The target was a DUF2141 domain-containing protein from Bacteroidota, possibly a single domain of a longer chain. The site was a patch of beta strands and their adjoining loops, and the binder was a nanobody, numbered here sequentially along its chain.

Target sequence: MSIKILGIKEVKGIIQVGIYNEKDAFPKKGREYRVEYFMVTSKETTVTIENLAHDEYSIALYHDLNSDGECNLNFISIPKEPYGFSNNVKPVLSAPSFERTKFALNSNRTIQIKLID

Starting nanobody: QVQLQESGGGLVQAGGSLRLSCTYSGQTENITEIGWFRQAPGKERETVATIVLSNGKTQYADAVKGRFTISRDNAKDTVYLEMNSLKPEDTAVYYCASLTRLSRYSAEINWGQGTQVTVSS

Here is the predicted structure of the unmutated complex.
């Protein structure tokens, strides 16, 4: 599958893609089904995730601008790092639910996620 | 730690060609991507080209598509940037960088020291 990432303001650092397949795991650090990292290549960066089984998934993205190798995915309390969720769900008082962010992967597809800062 | 060393920069006339080399060493089994970046005087550093080491997939900035080619030689632990049809606006310090996975949940970018490319009109 591929992810077209929108709203990148600075072409630097790393995109972290947290992939979740369980309701109670989303979006907790250390509970990801799979984690992928990509260099930021443009303000509209498309990344490809290979060998992902057909299932329901939720995605949390983080843009690590300083490339320090440390990302905390537990909550949206990281004020300087852009983030985004599958289905473009915007958090209000807490992280969005797996149910609101989930999508079905039944074939190769491209989804769009817009970063929020 | 991963160490990166660029070479092959220099002065070239517009329309000319250069080949940059990036040799990587250290704990290289954890590198997932290598990229070329550039920084012109008074500008922010920008991505030029990247290559994914596991499958060889490449990406290019729009400004260099069709003129530059990124490639790798696994036997030499080296990534190349072949630059053709060079323009004065390609003048910059060119950096090689690696995306290195430190653990399942962390990664970092390691930078080379850079090599100067100057394209005269």
């Amino acid at each position: 599958m591929s992810i077209k990432i929108l709203g990148i303001k600075e072409v630097k650092g790393i995109i972290q893609v947290g992939i979740y397949n369980e309701k109670d795991a989303f979006p907790k650090k250390g509970r990801e089904y799979r984690v992928e990292y990509f260099m930021v290549t443009s303000k509209e960066t498309t990344v490809t995730i290979e060998n992902l089984a057909h299932d329901e998934y939720s995605i949390a993205l983080y843009h690590d601008l300083n490339s320090d190798g440390e990302c905390n995915l537990n909550f949206i309390s990281i004020p300087k790092e852009p983030y985004g969720f599958s289905n473009n769900v915007k958090p209000v008082l807490s992280a969005p639910s797996f149910e609101r962010t989930k999508f079905a992967l039944n074939s190769n597809r491209t989804i769009q996620i817009k970063l929020i800062d | 730690q991963v160490q990166l060393q660029e070479s092959g920069g220099g002065l070239v006339q517009a329309g000319g060609s250069l080949r940059l080399s990036c040799t990587y060493s250290g704990q290289t089994e954890n590198i997932t991507e290598i990229g070329w970046f550039r920084q012109a005087p008074g500008k922010e550093r920008e991505t030029v080209a990247t290559i994914v080491l596991s499958n060889g997939k490449t990406q290019y900035a729009d400004a260099v598509k069709g003129r530059f080619t990124i490639s790798r030689d696994n036997a030499k632990d080296t990534v190349y940037l072949e630059m053709n049809s060079l323009k004065p606006e390609d003048t910059a310090v060119y950096y090689c960088a690696s995306l290195t996975r430190l653990s399942r949940y962390s990664a970092e970018i390691n930078w080379g020291q850079g090599t100067q490319v100057t394209v005269s009109s």

Every structure and every change in binding that follows was computed, not measured.

In the starting model, the nanobody's CDR3 lay along the target stretch from Gly30 to Met39, with the backbone of binder residues 104 to 106 hydrogen-bonded to target Tyr37. CDR1 and the framework met target Met39, while CDR2 reached target Thr41, Thr46 and Glu50. Each candidate was built on the best design so far, the incumbent, and compared with it.

## Candidate 1

Within the binder, the E33L+I109T change sharply decreased predicted affinity. Glu33, in CDR1, had rested against target Met39 and hydrogen-bonded to its backbone, a bond that leucine's side chain cannot make. Ile109, in CDR3, had touched target Gly13, Ile14 and Ser67, and threonine is smaller and more polar. The variant could not be placed reliably, and either substitution might have been responsible.

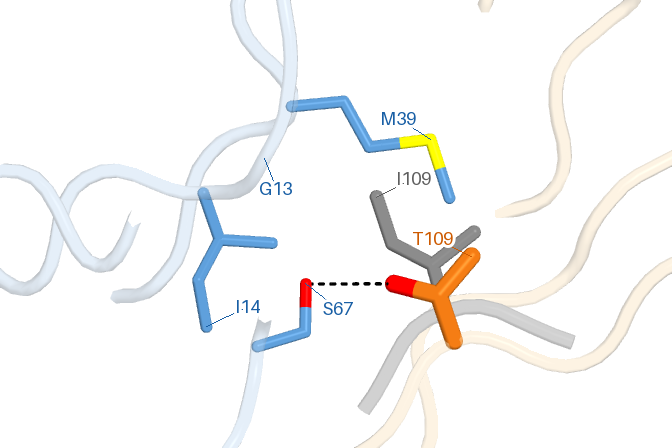
I109T is shown near target Gly13, Ile14, Met39 and Ser67, with the old side chain gray, the new one orange and target residues blue. The close-ups each come from a single predicted structure, whose polar contacts are dashed; the text counts only contacts that most of the models share.

## Candidate 2

The E33P+A107G variant was predicted to engage the target far less strongly than the incumbent did. Proline removed the polar side chain at position 33, and glycine removed the CDR3 methyl group that had leaned on target Tyr37. Both also alter backbone flexibility, which may have mattered, but no dependable complex emerged to inspect.

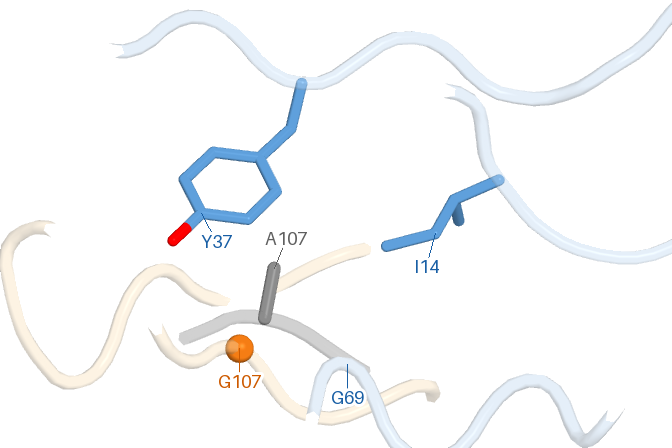
A107G is shown with target Ile14, Tyr37 and Gly69.

## Candidate 3

Introduced into the binder, E33Q+S106R improved the predicted affinity. Gln33 kept both the hydrogen bond and the side-chain contact with target Met39. In CDR3, Arg106 preserved serine's backbone bond to target Tyr37 and additionally reached target Gly69. An uncharged amide may suit a backbone partner better than a carboxylate does, and the longer arginine may have added useful surface. The pair, whose shares could not be separated, became the incumbent.

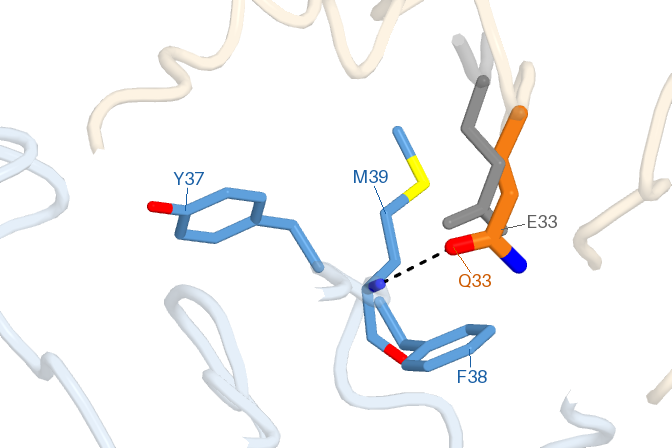
E33Q is shown beside target Tyr37, Phe38 and Met39.

## Candidate 4

With Q33R+I109V on the binder, computed affinity fell far below the incumbent's. Arginine put a longer, charged side chain where Gln33 had fitted against target Met39, while valine shortened the one touching target Gly13 and Ile14. Crowding at one position or a gap at the other was plausible, although the binder's placement was too uncertain to tell.

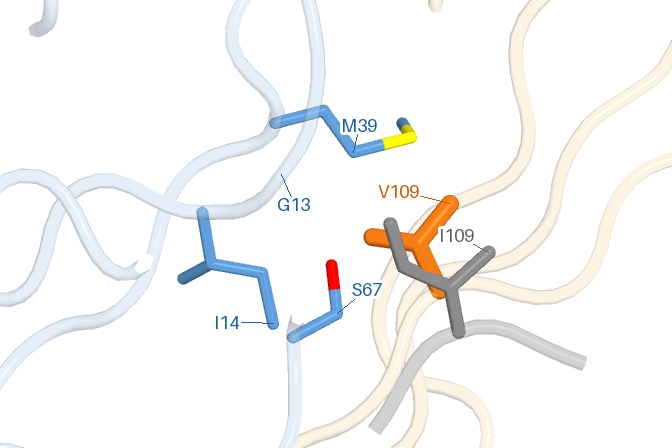
I109V is shown with target Gly13, Ile14, Met39 and Ser67.

## Candidate 5

R104I+Y105L yielded a binder predicted to grip the target much less firmly. Both CDR3 positions kept their backbone bonds to target Tyr37. However, isoleucine lost Arg104's hydrogen bonds to the backbone of target Glu32 and Tyr33. Leu105 touched target Lys29 and Gly30, where tyrosine had covered Gly30, Glu32 and Val35. The backbone pairing alone apparently could not make up for these side chains.

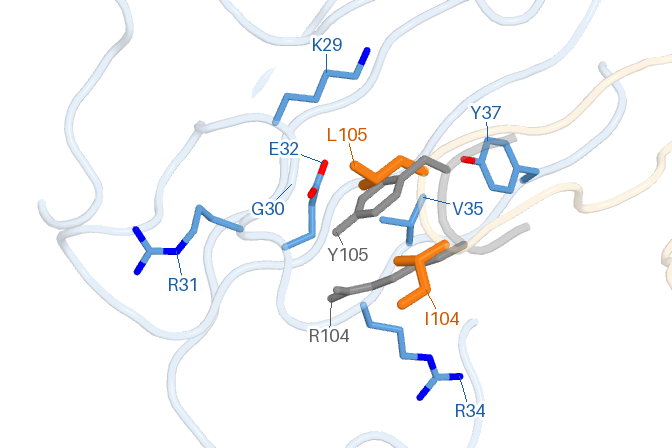
R104I and Y105L are shown along target Lys29 to Glu32, Arg34, Val35 and Tyr37.

## Candidate 6

The R106S+A107G change greatly decreased the binder's predicted affinity, and left it without a trustworthy position on the target. Arg106 had contacted target Gly69, and Ala107 target Tyr37. Since the starting design had accommodated Ser106, suspicion fell on the glycine, which could have loosened CDR3 just beside its backbone bonds.

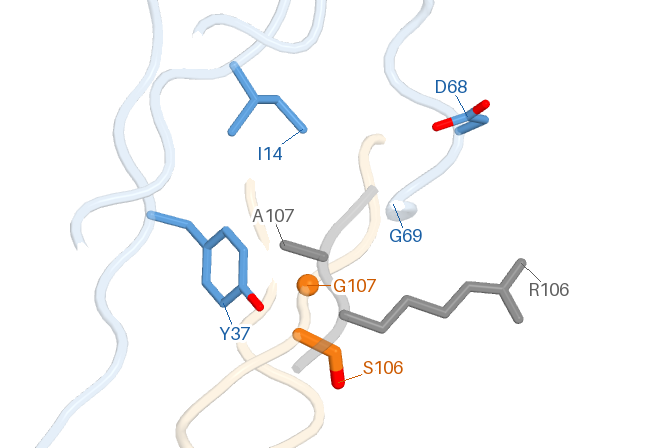
R106S and A107G, laid onto the earlier design's pose, are shown with target Ile14, Tyr37, Asp68 and Gly69.

## Candidate 7

The Y105W+I109R variant engaged the target less strongly than the incumbent in the prediction. The bulkier Trp105 only grazed target Gly30, Glu32 and Val35, and lost the backbone bond to target Tyr37. Arg109 left target Gly13 and Ile14 for Met39 and made a main-chain bond with target Gly69. This suggested a shifted CDR3 whose new contacts did not repay the old.

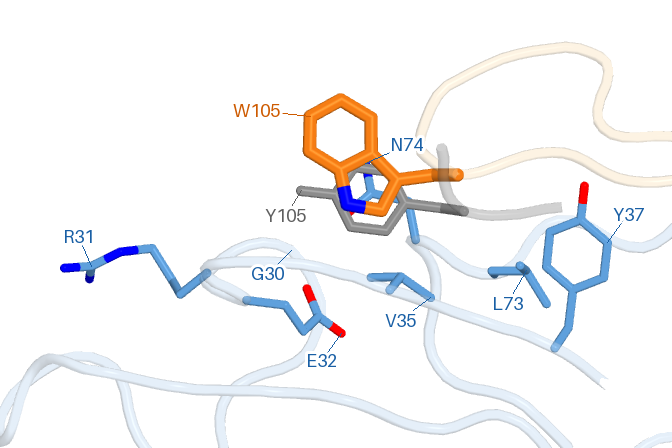
Y105W is shown among target Gly30, Glu32, Val35, Tyr37, Leu73 and Asn74.

## Candidate 8

Introducing S98I+Y105K compromised the predicted affinity. Position 98, in CDR3, only brushed target Met39 with either side chain. Lys105 kept contact with target Gly30, Val35 and Tyr37 and hydrogen-bonded to the Gly30 backbone, but no longer lay against Glu32. Neighbouring binder Arg104 lost its backbone bond to target Tyr37, so either substitution may have disturbed the loop's alignment.

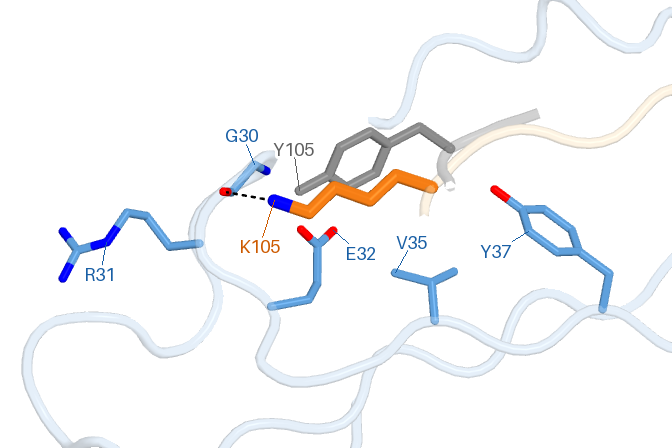
Y105K is shown with target Gly30, Arg31, Glu32, Val35 and Tyr37.

## Candidate 9

For T32R+L99E, computed affinity dropped steeply relative to the incumbent. Thr32, in CDR1, had only skimmed target Tyr37, whereas Leu99, in CDR3, had nestled among target Ile14, Tyr37, Phe38 and Met39. No reliable complex was found. Burying a carboxylate among those largely nonpolar residues would be costly, although the added arginine could also have contributed.

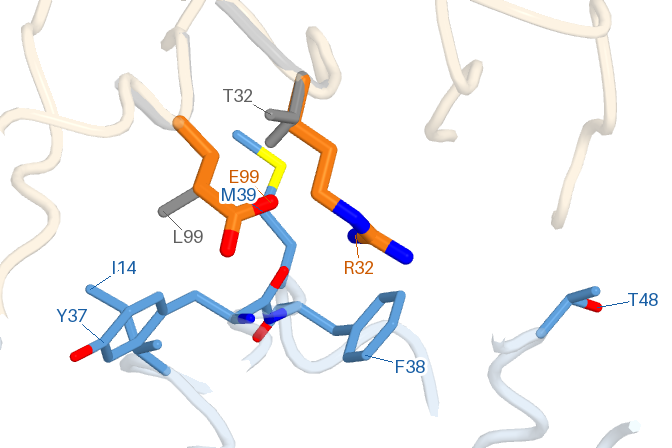
L99E and T32R, laid onto the earlier design's pose, are shown with target Ile14, Tyr37, Phe38, Met39 and Thr48.

## Candidate 10

G35S+L99Y produced a binder whose predicted grip was far weaker than the incumbent's. Gly35, in CDR1, had lain at the fringe of target Met39. Tyrosine brought a broad ring and a hydroxyl into the hydrophobic patch that Leu99 had filled, and may not have fitted. With the binding arrangement unresolved, serine's part remained open.

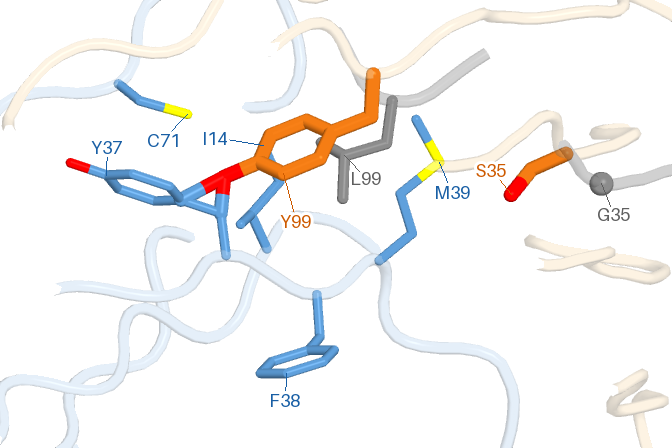
L99Y and G35S are shown with target Ile14, Tyr37, Phe38, Met39 and Cys71.

## Candidate 11

Within the binder, S54R+R106F lowered predicted affinity. In CDR2, Arg54 turned a marginal contact with target Glu50 into a salt bridge, and Phe106 retained arginine's contacts with target Tyr37 and Gly69. The contacts therefore did not explain the decline. Exposed salt bridges often contribute little, and phenylalanine may have been poorly suited to the acidic target loop around Gly69.

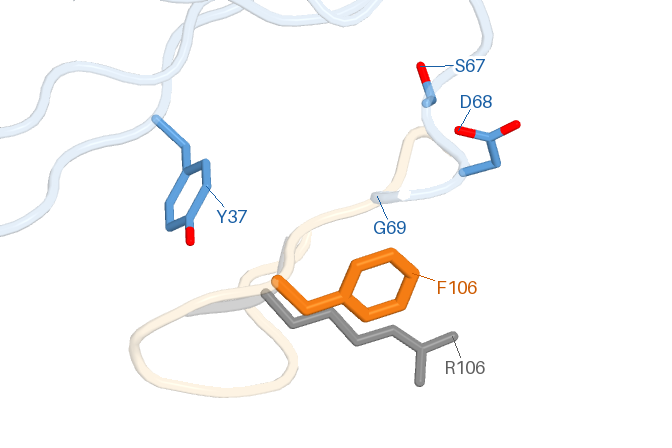
R106F is shown with target Tyr37, Ser67, Asp68 and Gly69.

## Candidate 12

The A97S+R106K variant was predicted to engage the target about as strongly as the incumbent did. Position 97, in CDR3, stayed at the margin of target Met39. Lys106 kept the positive charge and the backbone bond to target Tyr37, but not the Gly69 contact. Elsewhere, binder Glu44 gained a salt bridge with target Lys12, and binder Thr47 gained contacts with target Val11 and Val40. These changes may have balanced out, and the incumbent stayed.

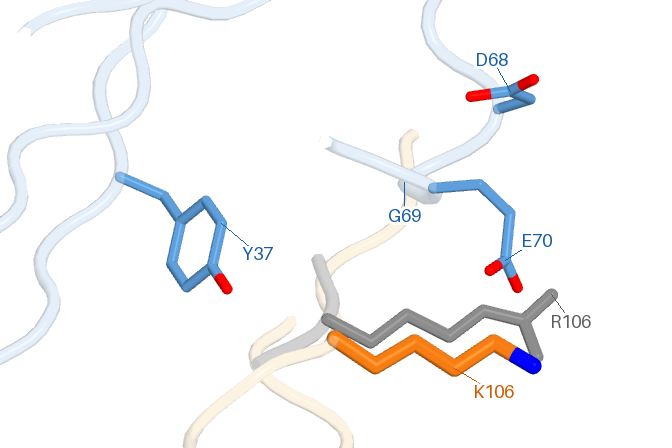
R106K is shown with target Tyr37, Asp68, Gly69 and Glu70.

## Candidate 13

Introduced together, G35S+K57I improved the computed affinity. Ser35 settled against target Met39, which glycine had scarcely reached, and binder Ile109 now touched Met39 too. In CDR2, Ile57 gave up lysine's hydrogen bond to target Thr48 without a lasting replacement, and binder Gln59 lost its bond to target Thr41. A closer fit around the methionine may have outweighed those losses, though neither substitution was tested alone.

This pair was carried into the new incumbent. Its tolerance of Ser35 also pointed to L99Y as the likelier problem in candidate 10.

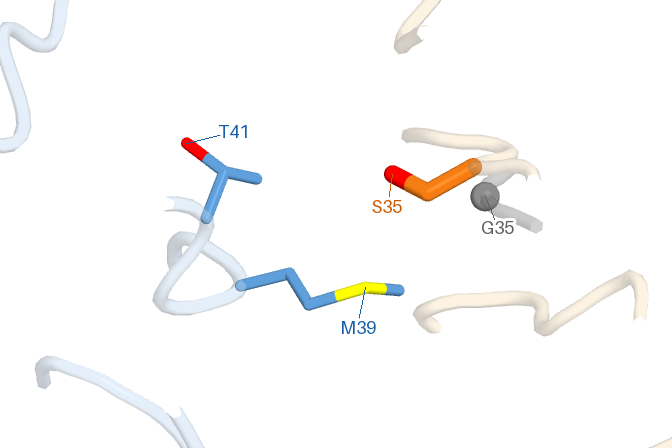
G35S is shown beside target Met39 and Thr41.

## Candidate 14

With L99R+R101P, predicted affinity fell far short of the incumbent's, and the model offered no credible placement. Arginine brought a charge into Leu99's hydrophobic patch. Proline removed the CDR3 side chain that had formed a salt bridge with target Glu36, bonded to the backbone of target Val35 and lain against target Tyr37. Either could plausibly have undone the interface.

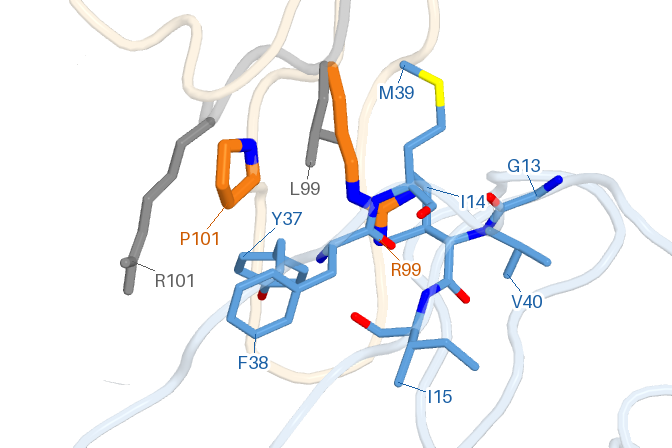
L99R and R101P, laid onto the earlier design's pose, are shown with target Gly13 to Ile15 and Tyr37 to Val40.

## Candidate 15

R101Y+I109V gave a binder expected to hold the target much less firmly. Tyr101 hydrogen-bonded to target Glu36 and the Tyr37 backbone and still lay against Tyr37, but the salt bridge and the bond to target Val35 were gone. Val109 kept target Ile14 and Met39 while losing Gly13. Binder Thr50, Gln59 and Arg104 also lost contacts, suggesting that the disturbance spread across the interface.

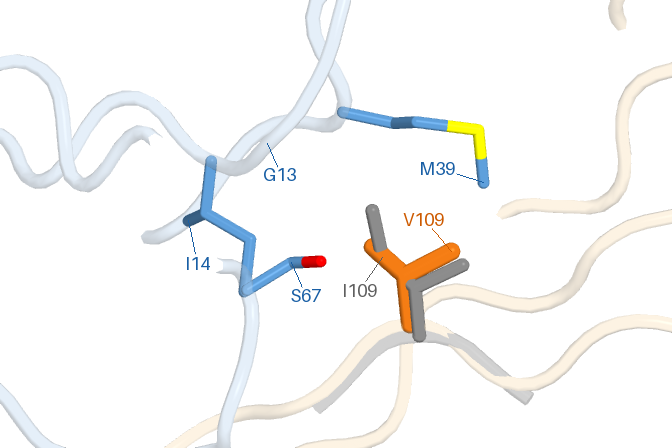
I109V is shown in this candidate with target Gly13, Ile14, Met39 and Ser67.

## Candidate 16

The N30L+Y105L change left predicted affinity about the same, and the incumbent was retained. Position 30, in CDR1, made no persistent contact either way. Leu105 kept target Val35 and the backbone bond to Tyr37, but gave up tyrosine's contacts with target Lys29, Gly30 and Glu32, including two hydrogen bonds. Binder Arg104 also slipped off target Val35.

Those contacts apparently mattered less than their appearance suggested. That made R104I the likelier cause in candidate 5, although the backgrounds differed.

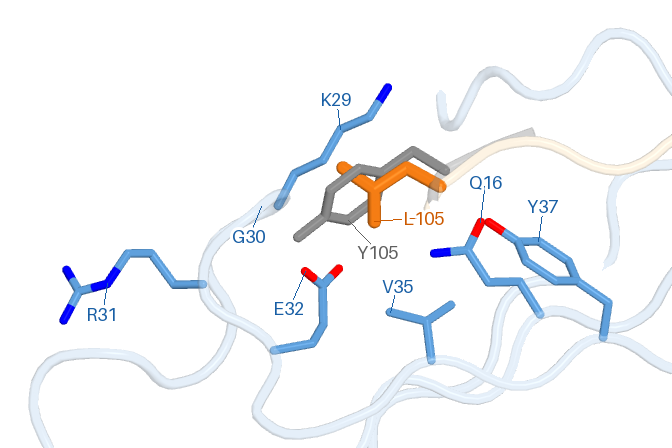
Y105L is shown with target Gln16, Lys29, Gly30, Glu32, Val35 and Tyr37.

## Candidate 17

The Q33V+Q59Y variant was modelled to engage the target far less strongly than the incumbent did. Gln33 had bonded to the backbone of target Met39, and Gln59, in CDR2, to that of target Thr46. Neither replacement stayed in contact. Binder Ser35 also left Met39 and binder Asn55 left target Glu50, while binder Arg104 gained a bond to the target Tyr33 backbone. The CDR1 and CDR2 side of the interface seemed to have loosened.

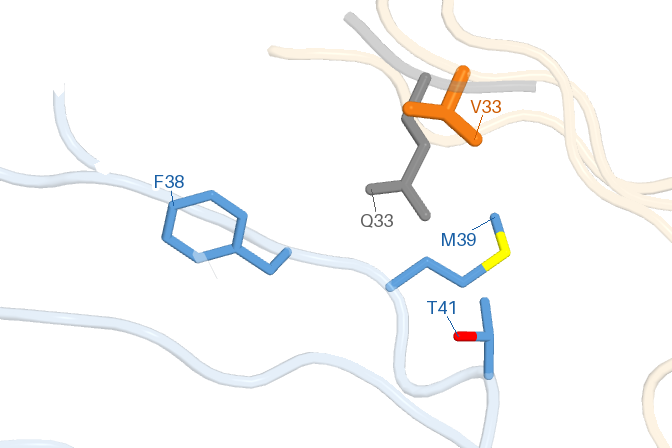
Q33V is shown with target Phe38, Met39 and Thr41.

## Candidate 18

Introducing S98I+L99Q severely compromised the predicted affinity. Ser98 had made only a glancing contact with target Met39, while glutamine put a polar amide where Leu99 had met target Ile14, Tyr37, Phe38 and Met39. No convincing complex emerged. Lost hydrophobic contact was a reasonable explanation, although S98I had also appeared in an earlier decline.

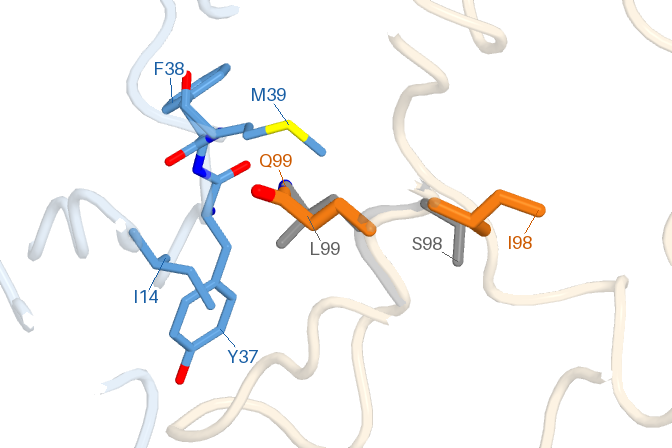
L99Q and S98I, laid onto the earlier design's pose, are shown with target Ile14, Tyr37, Phe38 and Met39.

## The resulting design

The best design was candidate 13, carrying E33Q+G35S+K57I+S106R. It was predicted to bind better than the starting nanobody, with moderate confidence in the modelled interface.

Final nanobody: QVQLQESGGGLVQAGGSLRLSCTYSGQTENITQISWFRQAPGKERETVATIVLSNGITQYADAVKGRFTISRDNAKDTVYLEMNSLKPEDTAVYYCASLTRLSRYRAEINWGQGTQVTVSS

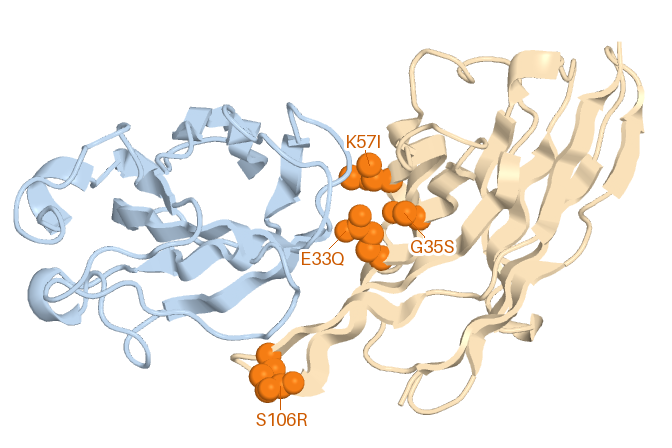
The whole final complex is shown with the target pale blue, the binder pale orange and the side chains that differ from the start as orange spheres.

## What the target asked of a binder

The predictions favored an interface centered on target Tyr37 and Met39, though paired substitutions made every single-position lesson an inference. Around Met39, they favored binder Gln33, whose amide reached the target backbone, and a small serine at 35. Leucine at 99 suited the hydrophobic patch, and every candidate with a charged, polar or aromatic replacement fared far worse. Ala107 and Ile109 were likewise best kept.

Along the target strand, the models favored backbone bonds from binder residues 104 to 106 to Tyr37, with Arg101 pairing with target Glu36 and Arg104 reaching the target backbone. Position 105 appeared to accept tyrosine or leucine, and position 106 arginine or lysine. In CDR2, the best design kept the polar bonds of Asn55 and Gln59 but did without that of Lys57.

The predictions argued against nonpolar residues or arginine at 33, glycine at 107, isoleucine at 98, and smaller or charged residues at 109. Above all, they favored a close fit around target Met39 with the CDR3 backbone pairing left intact.